# Refining a minibinder against a putative ATP-grasp carboligase

The target is a putative ATP-dependent carboligase of the ATP-grasp superfamily from the Terrabacteria group, possibly just one domain of it. Its site combines helical surface with neighboring loops and a little strand.

Target sequence: MLFRRFDNLMIQEFMDGIEYGADVYIDLLSNEPVSIFIKEKLKMRAGETDKSVSVKDEHLFELITDFVKVAGFKGIIDINVFKVNGEYYISEVNPRFGGGYPYAYECGVNVPEMIIHNILGNENDDLIGRYDEGVYMMKFNEIKVKGTLK

Starting minibinder, 92 residues: MFDFNFGDDDDDENEWDFFEIRGVANKKKGIDIEDVLEPLSSMIDFIIENGMLEEVLEQLKKIKKKVPEEQKPIVEALKELLEKLEKEEKKS

Computed backbone of the complex, before any changes:
């Protein structure tokens, strides 16, 4: 609800803020968030290539934890967050694996395993922040030169 | 090739078949089966879209070695479901 009440001035402030993507797993048995992976989306002046870096932010972990518990989400969710003037705003929530989740996986966040554990009747441990930090990731406009260009 | 069946169940067959997992999960206390289906479906879509089936199957092998004997059939049912879905994907 908060994120659909932005006027034009508020939208411009969000474009100037820092954008984060979060991949969150809410345990199917405990109903607690047990994994929160955060990446900072890095803006390039040209805007040609999406770059991200994995980050850990205790305040953002707490904000996301409180949000998903109040909202009642379960399973895997993809969250977008903006930081504007020191304040965080959740701008989009999708109850599915996000397109950026492969990067979380490469940083050590294994949500498929968490789902499998839950299906087996086992709770997952608290894994919030348990991933490789400072890992840079890039989506390219792929000009694939795999040895043969014709 | 697309299905030419006249039955109303064609769309259901194009969806992931969770019947085996549903049967196994119903034997576990504390899990609401409806809460499992959405995350499992999302996981399968992710695996297919990103070509990660072999990687997840390897994870299942490791998990199978770690779980108690009574849980091994559940892991095998998950593995068989994923292998079935890979086979169907390749036939398209």

All structures and binding effects here are computed rather than measured. Each variant is built from, and compared with, the best design so far, called the parent.

## Lys28Tyr and Phe46Glu

Binder Lys28 grazes target Leu120, while Phe46, in helix 2, rests against target Phe97, Tyr101 and Pro102. For predicted binding, the pair is detrimental, and the parent stays. No reliable pose emerges, but a carboxylate plausibly suits that nonpolar patch poorly.

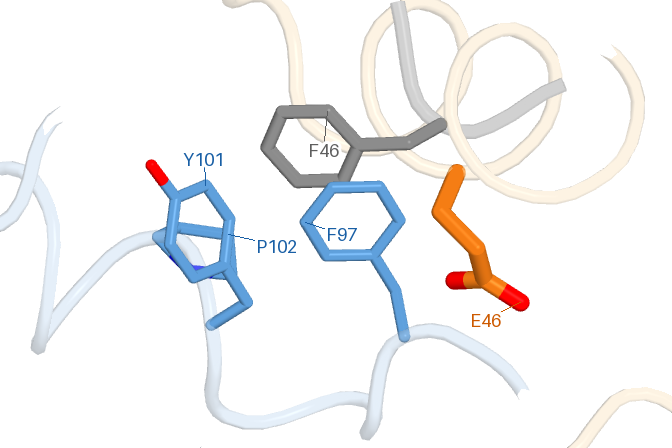
Phe46Glu beside target Phe97, Tyr101 and Pro102, with the old side chain gray, the new one orange and target residues blue. Each close-up shows one of several predicted models, with close polar atoms joined by dashes; the text counts only contacts that most of the models share.

## Ser42Val and Gln71Ser

Binder Ser42 and Gln71 hydrogen-bond to the target backbone at Phe97 and Leu120, respectively. What these changes do is reduce predicted binding, so both are dropped. The pose is uncertain, though valine's side chain cannot hydrogen-bond and serine may lack glutamine's reach.

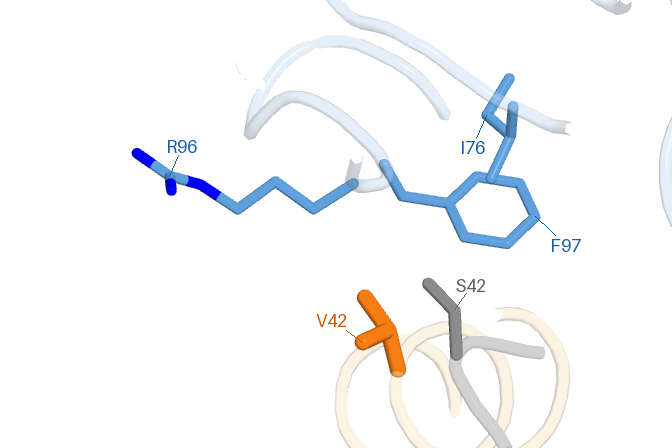
Ser42Val near target Ile76, Arg96 and Phe97.

## Ser42Gln and Phe46Met

Binder Ser42 and Phe46, a helical turn apart, both touch target Phe97. The prediction in summary: a large improvement, and a new parent.

Gln42 hydrogen-bonds to the backbone of target Pro95 and lies against Arg96 and Phe97. Met46 keeps target Phe97 and Tyr101 but gives up Pro102. Long, flexible side chains may fit this loop better, although the gain belongs to the pair.

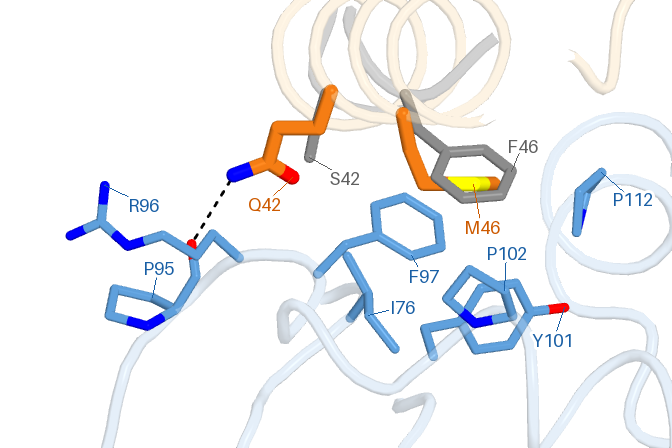
Ser42Gln and Phe46Met with target Pro95, Arg96, Phe97 and Tyr101.

## Lys27Glu, Glu55Asp and Leu85Val

Binder Glu55, in helix 3, sits near the like-charged target Glu106; Lys27 and Leu85 make no lasting contact. In silico, affinity improves over the parent, and all three changes carry forward. Asp55 just brushes target Tyr105, and the other two remain out of contact. The shorter acid may ease repulsion, but its effect is not isolated.

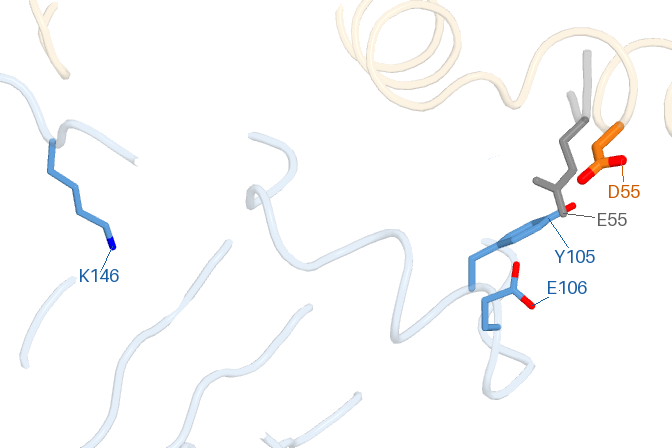
Glu55Asp near target Tyr105, Glu106 and Lys146.

## Lys28Met and Glu86Leu

In this parent, neither Lys28 nor Glu86 consistently meets the target. Computationally, the variant binds comparably to the parent, which is retained. Met28 only skims target Leu120 and Leu86 stays clear, so they probably bury little extra surface.

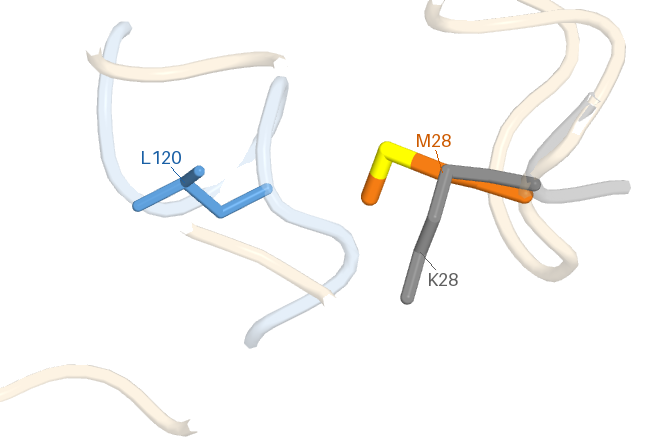
Lys28Met beside target Leu120.

## Pro39Ser and Gln71Ala

Binder Pro39 leans on target Leu28, and Gln71, in helix 4, bonds to the backbone of target Leu120. With these changes, the modelled hold loosens sharply, and neither is kept.

Ser39 meets target Ile115, while Ala71 hardly reaches Leu120. Elsewhere, binder Met52 and Ile63 gain contacts, but Gln59 loses its hydrogen bond to target Tyr105. Losing the Gln71 anchor is a plausible cause.

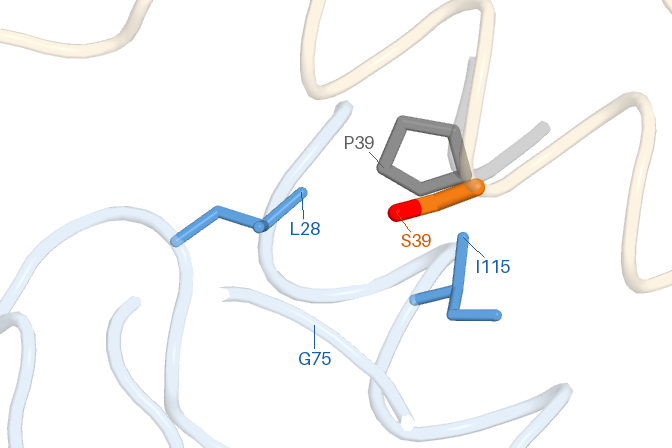
Pro39Ser near target Leu28, Gly75 and Ile115.

## Phe4Tyr and Phe6Tyr

Both phenylalanines lie in the binder's opening loop, without stable target contacts. As far as predicted binding goes, the changes are neutral, and the parent stands. The added hydroxyls find no steady partner on the target.

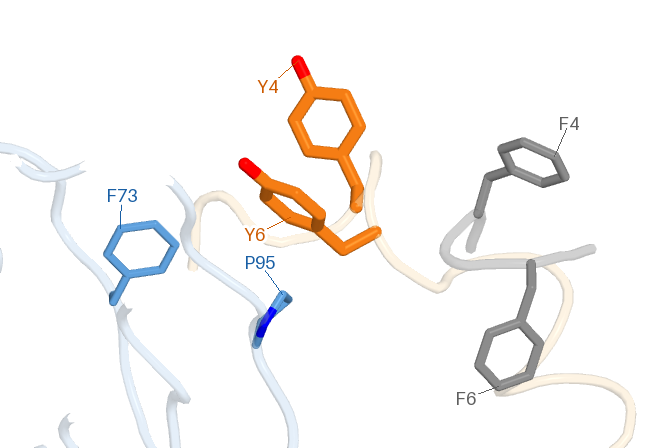
Phe4Tyr and Phe6Tyr with target Phe73 and Pro95, the old binder overlaid on the new pose.

## Val36Phe and Asn50Leu

In binder helix 2, Val36 touches target Leu28 and Ile119, and Asn50 touches target Pro102. The changes weaken predicted binding and are discarded.

Phe36 adds target Leu29 and Asn118, and Leu50 keeps Pro102. Binder Lys28 and Ile74 also gain contacts, but Ile31 and Ile63 lose target Leu29 and Ile116, respectively. The bulky ring may disturb the surrounding fit.

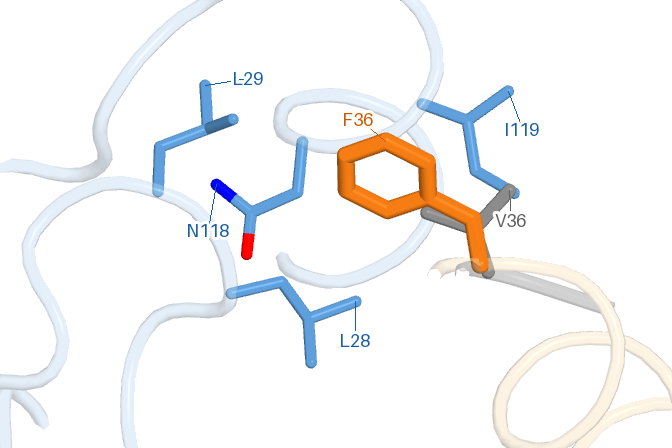
Val36Phe among target Leu28, Leu29, Asn118 and Ile119.

## Val36Gln and Ile63Arg

Binder Val36 lies against target Leu28 and Ile119, and Ile63 against target Ile116. The computed verdict: a large setback, leaving the parent in place. The binder cannot be placed reliably, perhaps because polar and charged groups are costly to bury against aliphatic side chains.

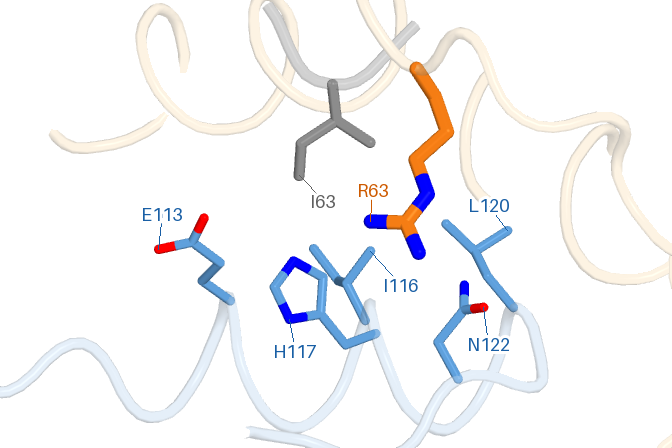
Ile63Arg near target Glu113, Ile116, His117 and Leu120.

## Phe2Val and Met46Phe

Binder Phe2 has no regular target partner, while Met46 contacts target Phe97 and Tyr101. In silico, affinity declines, so the parent remains. The restored Phe46 regains target Pro102, but binder Asn50 loses it. This suggests methionine fits better, though Phe2Val could contribute.

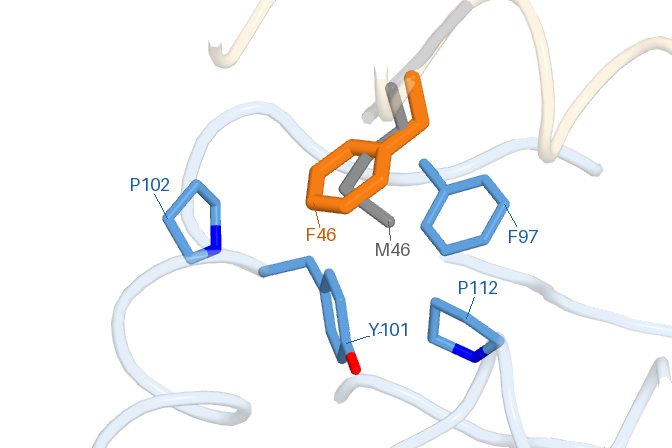
Met46Phe with target Phe97, Tyr101, Pro102 and Pro112.

## Phe2Trp and Leu60Phe

Binder Phe2 is outside the interface, whereas Leu60, in helix 3, meets target Ile116. Computationally, this variant binds far less favorably than the parent and is set aside. Trp2 stays unengaged, Phe60 still meets Ile116, and binder Gln42 and Met43 gain contacts. The contacts do not explain the decline; crowding by the ring is one possibility.

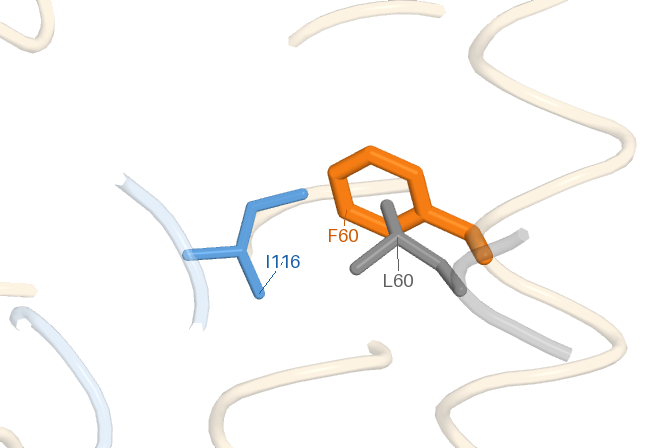
Leu60Phe beside target Ile116.

## Met43Ile and Asp55Tyr

Binder Met43 nestles against target Pro112 and Ile115, while Asp55 grazes target Tyr105. The predicted grip loosens greatly, and both changes are dropped. No dependable pose shows why, but branched isoleucine may not fit where methionine does, or tyrosine may be too bulky.

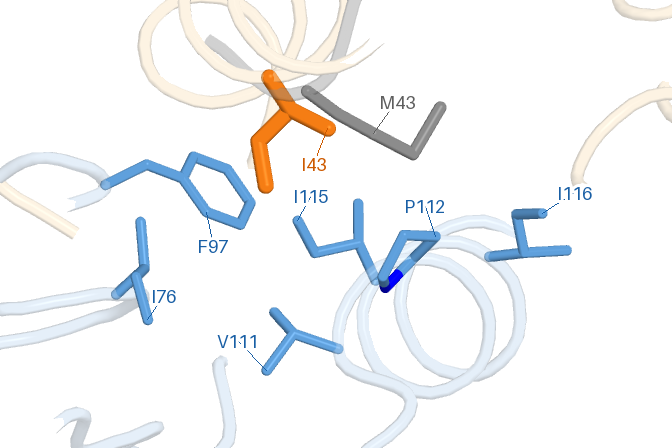
Met43Ile, overlaid on the parent's pose, near target Phe97, Pro112 and Ile115.

## Asn5Ser, Val56Pro and Gln71Tyr

Binder Asn5 has no lasting contact, Val56 touches target Pro112, and Gln71 bonds to target Leu120. For modelled binding, the trio is strongly detrimental and is not kept. The pose is unresolved; proline may distort helix 3, and tyrosine probably cannot reproduce glutamine's hydrogen bond.

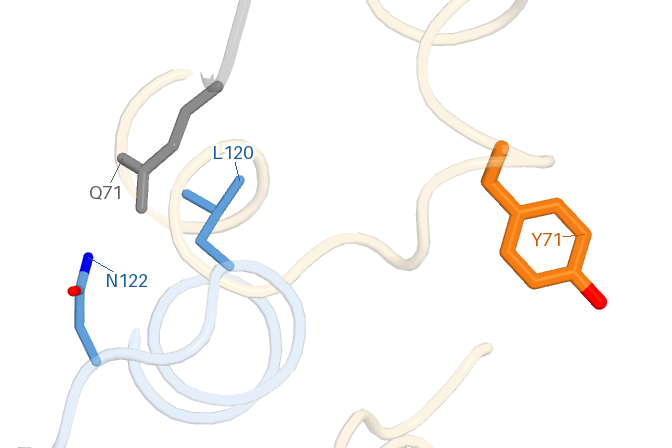
Gln71Tyr, overlaid on the parent's pose, beside target Leu120 and Asn122.

## Asn50Tyr and Met52His

Binder Asn50 contacts target Pro102, and Met52 contacts target Tyr105. What this pair does is cut predicted binding severely, so the parent stays.

The binder shifts: Tyr50 reaches target Gly98 and Gly99, bonding to the latter's backbone, and His52 moves to target Pro102. Binder Gln59 loses its bond to Tyr105. The new contacts may come at the expense of the overall fit.

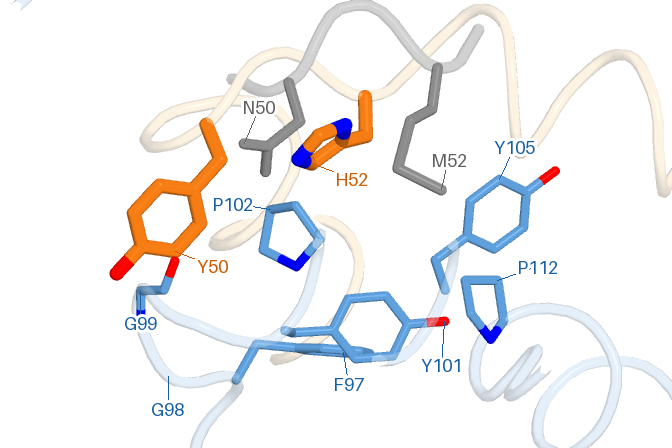
Asn50Tyr and Met52His with target Gly98, Gly99, Pro102 and Tyr105.

## Pro39Ala and Gln59Leu

Binder Pro39 touches target Leu28, while Gln59 hydrogen-bonds to target Tyr105 and Asn110. In silico, affinity improves over the parent, and both changes are adopted.

Leu59 trades those bonds for packing against target Pro112, Glu113 and Ile116, and Ala39 meets target Ile115. Binder Gln42 gains target Ile76, while Val36 loses target Ile119. Leucine likely suits this largely nonpolar face, and alanine may steady helix 2, but their contributions cannot be separated.

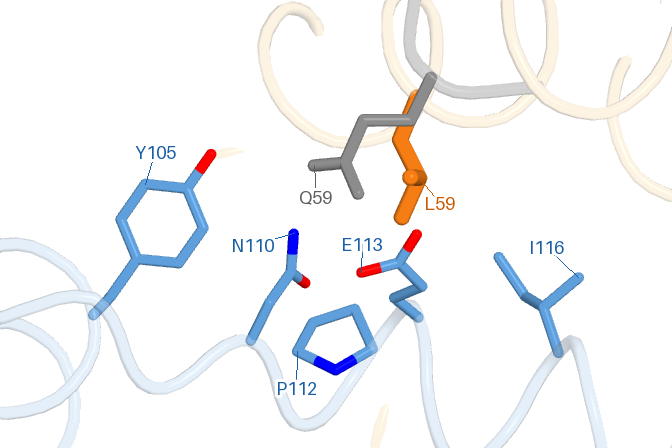
Gln59Leu among target Tyr105, Asn110, Pro112, Glu113 and Ile116.

## The resulting design

The best design overall: MFDFNFGDDDDDENEWDFFEIRGVANEKKGIDIEDVLEALSQMIDMIIENGMLEDVLELLKKIKKKVPEEQKPIVEALKELLEKVEKEEKKS

It carries Lys27Glu, Pro39Ala, Ser42Gln, Phe46Met, Glu55Asp, Gln59Leu and Leu85Val. Its predicted binding is far better than the starting design's, and its interface is confidently modelled.

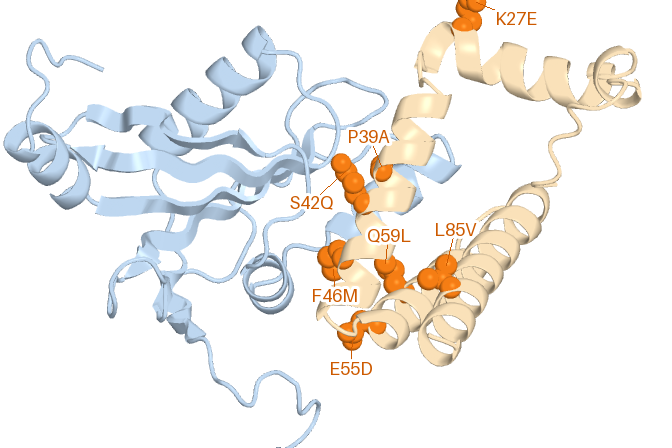
The final complex, with the target pale blue, the binder pale orange and changed side chains as orange spheres.

## What this target wants

The predictions favor moderately sized nonpolar side chains along the target helix from Pro112 to Leu120: binder Met43, Val56, Leu59, Leu60, Ile63, Ile74, Val75 and Leu78, with a small alanine at 39. Flexible binder Met46 and Met52 appear to suit the target's aromatic Phe97, Tyr101 and Tyr105.

Around this core, they favor binder Gln42 and Gln71 bonding to the target backbone at Pro95 and Leu120, and a compact Asn50 beside target Pro102. Binder Asp35 keeps a salt bridge to target Lys74, and the shorter Asp55 may limit repulsion from target Glu106.

Because changes came in groups, the cautions are inferences. On the binder, the predictions discourage charge at 46 or 63, aromatic bulk at 36, 50, 55 or 60, branching at 43, proline at 56 and replacing Gln71.